Antibody variable domains against a phage tail assembly chaperone

This site asks a binder to deal with opposite charges and nonpolar surface all at once. It lies on the bacterial phage XkdN-like tail assembly chaperone (TAC) and is mostly helical, with one stretch rich in arginine and lysine, another rich in acidic residues, and hydrophobic side chains among them.

Target: MSKTEIIGQATPEQIQEWKGKNGGVIFKITVTDKEEKKHVCYLRKPRRKDISAASVAARVDQLKFNETLMRQCWLGGDPEIRTDDDLFLAASGQVADIVEVAEAELEKL

Starting antibody Fv: VH: QITLKESGPTLVKPTQTLTLTCTFSGFSLSTSVVTPSWIRQPPGKALEWLASIKRSDGKSYNPSLKSRLTVTKDTSKNQVVLTMTNMDPVDTATYYCARGIFRMILYWGQGTLVTVSS VL: DIQMTQSPSSLSTSVGDRVTITCRASQDISDHLAWYQQKPGKAPKLLIYDATNLLSGVASRFSGSGSGTDFTFTISSLQPEDVATYFCQQIETYPLTFGQGTKLEIK

Co-folded model of the target and the binder:
Amino acid sequence: MSKTEIIGQATPEQIQEWKGKNGGVIFKITVTDKEEKKHVCYLRKPRRKDISAASVAARVDQLKFNETLMRQCWLGGDPEIRTDDDLFLAASGQVADIVEVAEAELEKL
Amino acid sequence: QITLKESGPTLVKPTQTLTLTCTFSGFSLSTSVVTPSWIRQPPGKALEWLASIKRSDGKSYNPSLKSRLTVTKDTSKNQVVLTMTNMDPVDTATYYCARGIFRMILYWGQGTLVTVSS
Amino acid sequence: DIQMTQSPSSLSTSVGDRVTITCRASQDISDHLAWYQQKPGKAPKLLIYDATNLLSGVASRFSGSGSGTDFTFTISSLQPEDVATYFCQQIETYPLTFGQGTKLEIK
């Protein structure tokens, strides 16, 4: 197996810095392009206000939900995940998963 | 453009089962963070939440009606379906399909009046 | 379950007057409250989320305030097109619950 190129990967030191500033938990999104290259980005955990703002942005255009949430929670990684249509759509399921994790934690007590 | 279309019978006899379908367009139930909900409003009365279903398929029901309600979704058809058993004339109401995220309702369908009478 | 108690149940006032509607939650819901406008024969329309945040495109004469259990919805200067029923909804937890509504009319 040849090594796979990974675009946007953060260093262990950067990841540790982000975790330290963001309550110990951050999320990594990985998408694969048509050339089998991997693109990654990193988000902090969404807060209720991030979800509310993204929800309102999505009132007439659902793609605005992911765009707004990724912008608000963005720590670093490959910015093409936000700007390239194919990468953006490929990331949409993982964005939804991250939000549903945050929402489930907000529903606990 | 986002649209929500309620479909189903407008007249139901007492004891029958009501089935309402909401068809969404302009977004995908499989990839979008949305929580579809069903809410009803008897003529001249307050809104009453019935059920919600998350993208993860987690379901929530009004506890006073839970034994009579089932909500499901079919992501291949982009539809959410409400079933309500043992209909009674007091269940006469406009039934709304709604698009929200978690507990905030952002967009309501036009509603469908369901009359329950002999 | 969180009960939402809304007052007054109806209100009749003049164009240009300040309108105040209150909503009380049976327990602390932080700022997790929405306000809706419903015109006769129409579906509800969201105006305010998280107690104070006005949606884009909603007139600036509408505002919301409060946190915890006591919330206020205000129309600073009533206009003819504001004739509607207004209600709150707590967005804190399931089951979702709504205020009974305030029917607003012009004298």

All structures and binding outcomes here are computed, and none is measured. Numbering is sequential along each chain, with antibody residues marked heavy or light. Each trial mutates the baseline, the best design so far, which at first is the starting Fv.

Trial 1 pairs heavy R99T in CDR-H3 with light E92D in CDR-L3, and predicted binding is much weaker. Heavy R99 hydrogen bonds to target Q62 and the backbone of target A58 and R59, while light E92 only grazes target R48. The mutant cannot be placed reliably, so its contacts are unknown. Losing the arginine is the likelier cause, though neither mutation is tested alone.

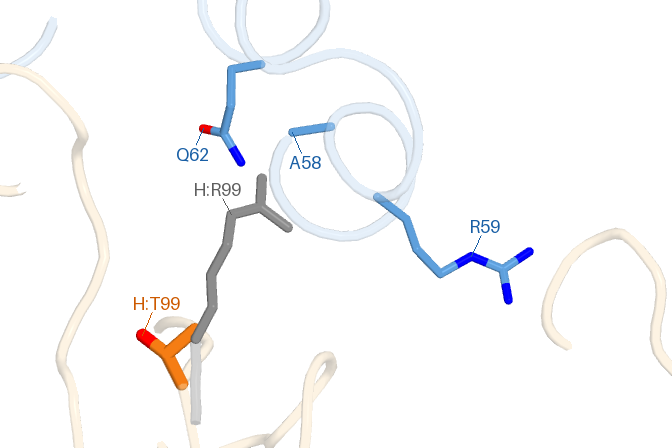
Heavy R99T beside target A58, R59 and Q62, with the old side chain gray, the new one orange and target residues blue. These views use one predicted model apiece and draw its polar contacts as dashes; the discussion ignores those that don't recur across predictions.

In trial 2, heavy M104L in CDR-H3 is predicted to be harmless, with no gain. The methionine rests against target S52, whereas the leucine just brushes target V56. That packing seems to matter little here, and the baseline stays.

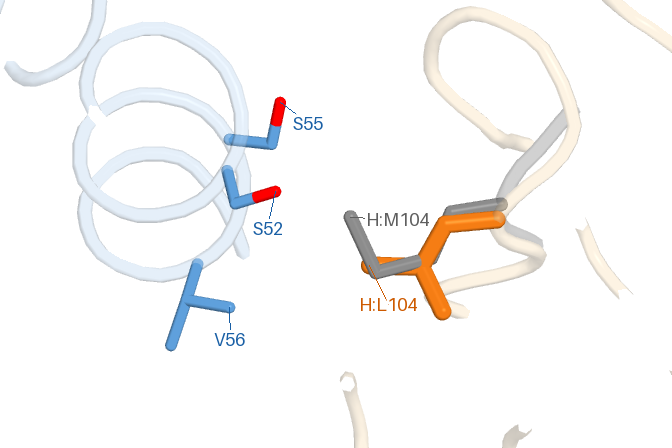
Heavy M104L with target S52, S55 and V56.

Trial 3, heavy L106T in CDR-H3, leaves predicted binding about the same. Threonine keeps the leucine's contact with target S55 and adds target R59. However, heavy R99 loses its hydrogen bond to the target R59 backbone, and heavy I101 leaves target F65. Gains and losses may cancel, and the mutation is not kept.

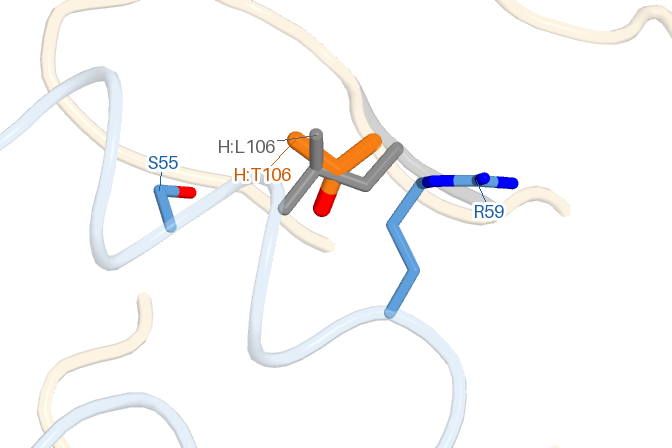
Heavy L106T with target S55 and R59.

Trial 4 combines heavy R103M with heavy L106T, and predicted binding is stronger. Heavy R103, in CDR-H3, forms salt bridges with target E103 and E107 but also sits near the positive target R48. Methionine gives up the bridges and only skims that arginine. Heavy T106 packs against target S55 and R59, with a backbone hydrogen bond to the latter. Heavy R99 again loses its bond to target R59, and heavy I101 leaves target S55 and F65.

Since heavy L106T alone changes little, the gain points to heavy R103M, at least alongside the threonine. Relief from charge repulsion may outweigh the lost salt bridges. Both mutations enter the baseline.

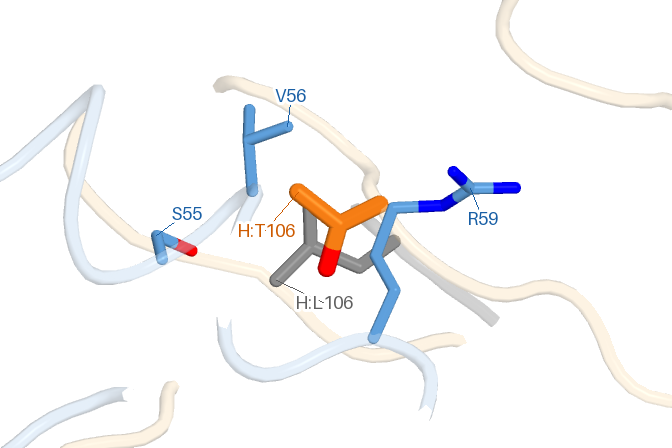
Heavy L106T with target S55, V56 and R59.

Trial 5 brings heavy K54N in CDR-H2 together with heavy R99S, a pair predicted to be harmful. The lysine lies against target E103 and forms a salt bridge with target E107, while the arginine hydrogen bonds to target A58 and Q62. Neither replacement holds a steady contact, and a new hydrogen bond from heavy S56 to target E100 apparently does not compensate. The shorter side chains probably lack the reach, but their separate costs are unknown.

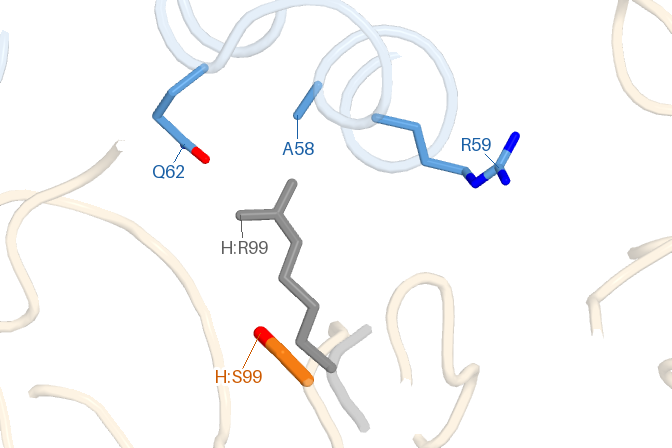
Heavy R99S with target A58, R59 and Q62.

With heavy F102K in CDR-H3, trial 6 gives weaker predicted binding. The phenylalanine packs against target R48, I51, E103 and L106. Lysine makes only glancing contact with these and with target E107, forming no salt bridge despite the nearby acids. Light D50 gains a hydrogen bond to target S52, but heavy K54 stops packing against target E103. The position appears to need nonpolar packing more than a complementary charge.

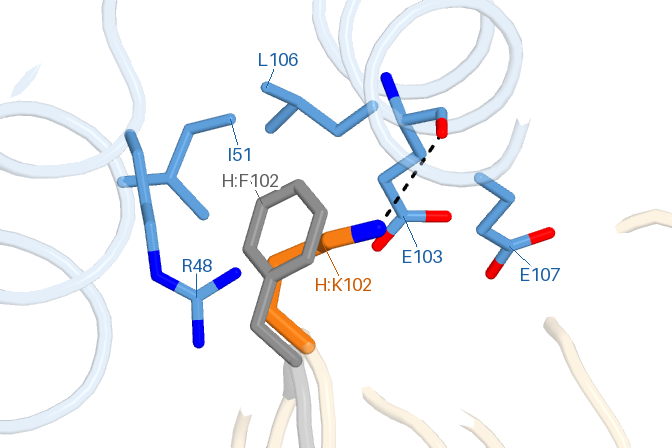
Heavy F102K with target R48, I51, E103, L106 and E107.

Trial 7 makes heavy T106F and, in CDR-L2, light L55M. Predicted binding weakens. Both original residues contact target R59, and neither replacement does: the phenylalanine lies against target I51, S52 and S55, and the methionine against target S52. The antibody shifts, giving heavy F102 new contacts but breaking the bond from heavy R99 to target A58. Losing the hold around target R59 is a plausible cause, attributable to either mutation or both.

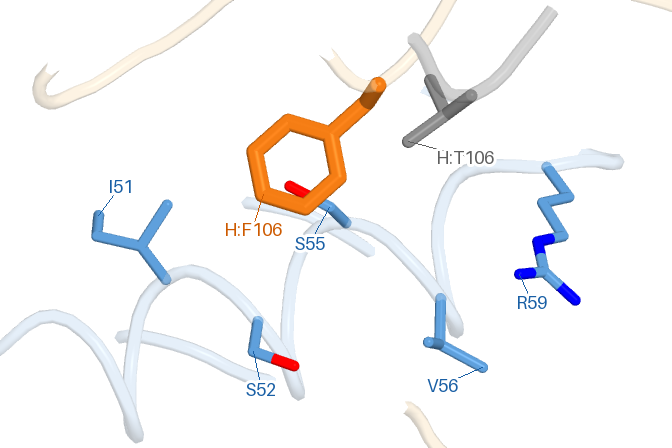
Heavy T106F with target I51, S52, S55, V56 and R59.

Light L55W, alone in trial 8, is predicted to be harmful. Leucine packs against target V56 and R59, while tryptophan settles on target S52 and S55 in a shifted pose. Contacts rearrange as far away as CDR-H1, where heavy S32 leaves target Q62. The large ring probably cannot fit where the leucine sits.

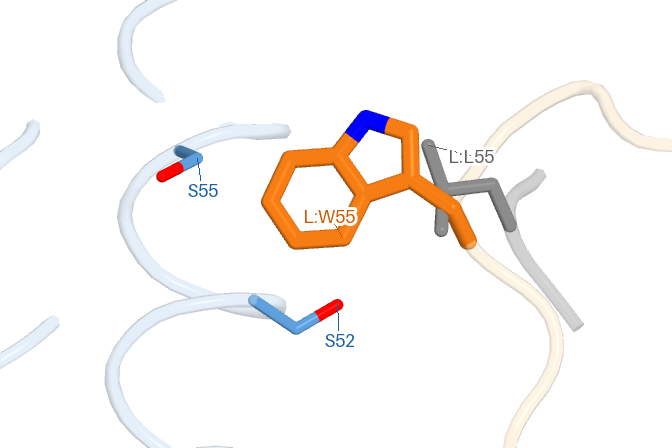
Light L55W with target S52 and S55, the old binder laid onto the new pose.

Trial 9 tests heavy R55Y in CDR-H2, and predicted binding is weaker. Arginine packs against target A96 and E100 and forms salt bridges with target D97 and E100. Tyrosine retains only the contact with target A96. Although heavy I101 regains target F65, a neutral ring seems a poor substitute for positive charge beside these acids.

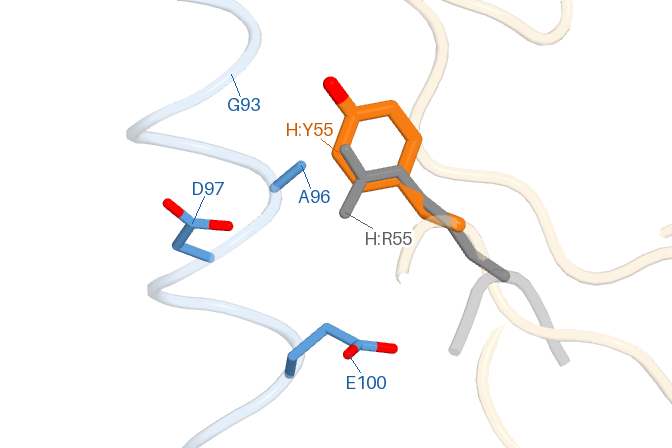
Heavy R55Y with target G93, A96, D97 and E100.

In trial 10, the framework mutation light Y49R is predicted to be harmful. Tyrosine covers target S52 and V56, whereas arginine lies against target S52 and A53. Among other changes, the neighbouring light D50 loses its salt bridge to target K49. An added positive charge may be unwelcome along this already basic helix.

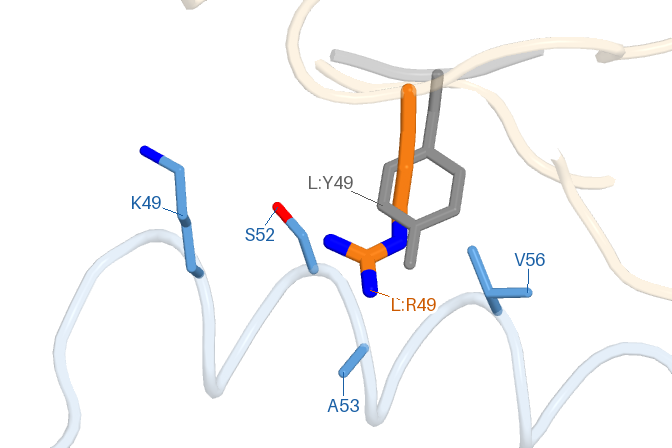
Light Y49R with target K49, S52, A53 and V56.

Trial 11 joins heavy S56P in CDR-H2 to heavy G100E in CDR-H3, and predicted binding is far weaker. The serine and glycine only graze target E100 and S55, respectively. Proline makes no steady contact, and the new glutamate sits near the like charge of target E103. Heavy K54 gains a salt bridge to that residue, but heavy R99 loses its bond to target A58. Repulsion could contribute, as could reduced backbone freedom in either loop.

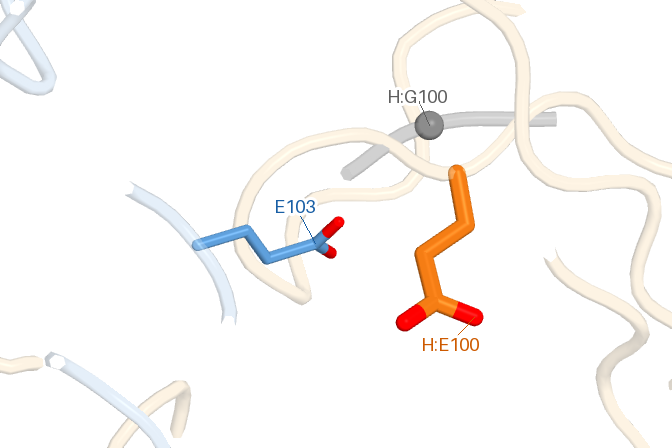
Heavy G100E with target E103, the old binder laid onto the new pose.

Trial 12 pairs heavy G100E with heavy M103I and is predicted to be very harmful. The glutamate scarcely reaches target E103, and isoleucine loses the methionine's faint contact with target R48. The pose moves, separating heavy S32 from target Q62 and heavy R99 from target A58. Heavy G100E is common to this trial and the previous one, which suggests that the loop needs glycine's small size or flexibility, though the mutation is never tested alone.

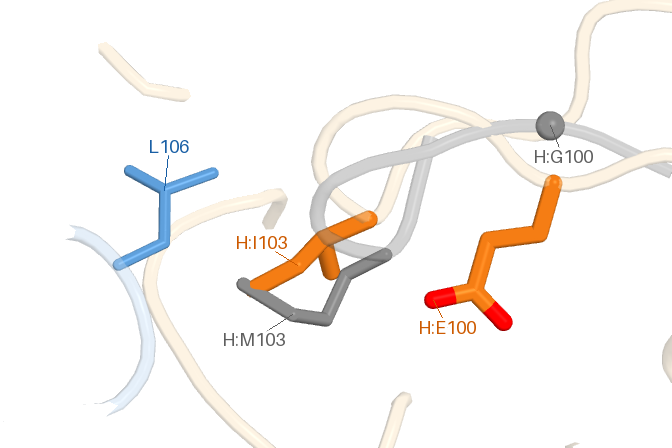
Heavy M103I and G100E with target L106, the old binder laid onto the new pose.

Heavy F102L, in trial 13, is predicted to be helpful. Leucine keeps the phenylalanine's packing against target I51, E103 and L106 and drops target R48. No new contact explains the gain. Taken with the lysine result, it suggests that a compact hydrophobic side chain fits this patch best. The mutation joins heavy R103M and L106T in the baseline.

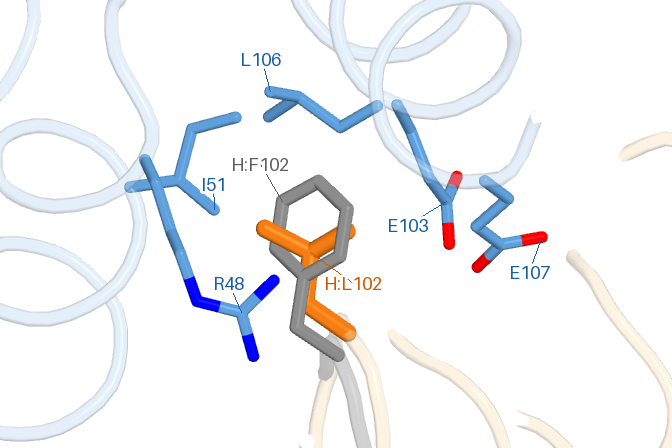
Heavy F102L with target R48, I51, E103, L106 and E107.

Trial 14 makes heavy R55G, and predicted binding is weaker. The salt bridges to target D97 and E100 disappear, and glycine offers no lasting contact in return. Both a large neutral residue and the smallest one now fall short here, supporting the inference that the charge matters.

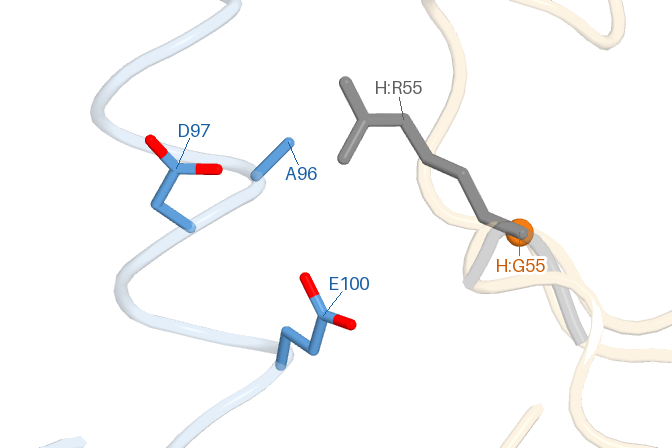
Heavy R55G with target A96, D97 and E100.

Trial 15 combines heavy I101V and M104L in CDR-H3, giving stronger predicted binding. In this baseline the isoleucine contacts target I51 and E103. Valine instead packs against target I51, S55 and F65, while the leucine keeps the methionine's contact with target S52. Heavy K54 loses its packing against target E103. The smaller valine may sit better on the nonpolar surface, but heavy M104L was tested alone only on an earlier baseline, so the credit stays with the pair. Both are carried forward.

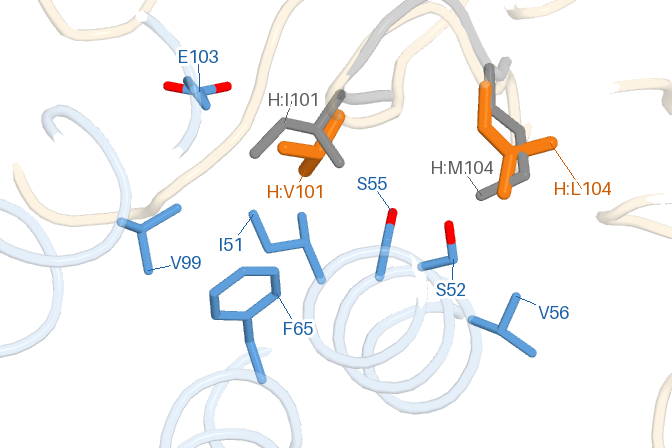
Heavy I101V and M104L with target I51, S52, S55, V56, F65, V99 and E103.

In trial 16, heavy S32D in CDR-H1 and light T52D in CDR-L2 leave predicted binding essentially unchanged. Heavy D32 rests on target Q62 as the serine does, and light position 52 has no steady contact before or after. Heavy R55 loses its packing against target A96. Neither new charge finds a salt bridge on the target, which may explain the lack of gain, and the baseline stays.

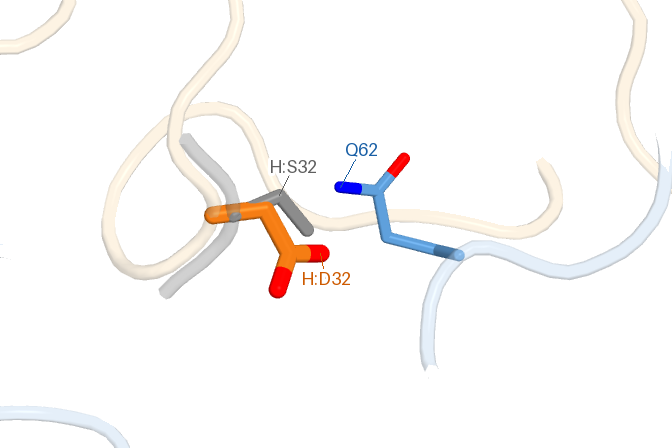
Heavy S32D with target Q62.

The best design overall is the one from trial 15: VH: QITLKESGPTLVKPTQTLTLTCTFSGFSLSTSVVTPSWIRQPPGKALEWLASIKRSDGKSYNPSLKSRLTVTKDTSKNQVVLTMTNMDPVDTATYYCARGVLMLITYWGQGTLVTVSS VL: DIQMTQSPSSLSTSVGDRVTITCRASQDISDHLAWYQQKPGKAPKLLIYDATNLLSGVASRFSGSGSGTDFTFTISSLQPEDVATYFCQQIETYPLTFGQGTKLEIK

It carries heavy I101V, F102L, R103M, M104L and L106T, all in CDR-H3. Its predicted binding is much stronger than that of the starting Fv, and its interface is modelled with confidence.

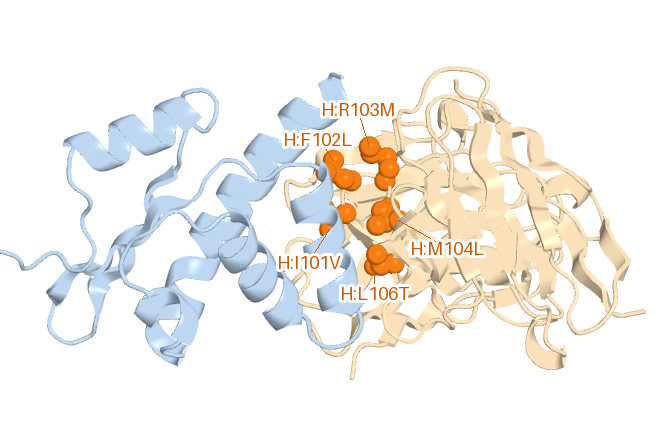
The whole final complex, with the target pale blue, the binder pale orange and side chains that differ from the start as orange spheres.

Against this target, the predictions favor compact, uncharged side chains in the middle of CDR-H3. Heavy V101 and L102 cover the nonpolar surface of target I51, F65 and L106, and heavy L104 rests on target S52. Neutral methionine is preferred to arginine at heavy 103, near target R48, when paired with heavy T106. That threonine, light L55 and light Y49 together hold the stretch from target S52 to R59.

Around this core, they favor keeping long, positive side chains where these have partners: heavy R55 at target D97 and E100 and, on the evidence of paired mutations, heavy K54 at target E107 and heavy R99 at target A58 and Q62. In the final model, the acidic light D31 and D50 meet target K49. The predictions argue against shortening those positive residues, placing positive charge at heavy 102 or light 49, or putting a bulky ring at light 55. Less directly, they also disfavor a ring at heavy 106 and glutamate in place of heavy G100.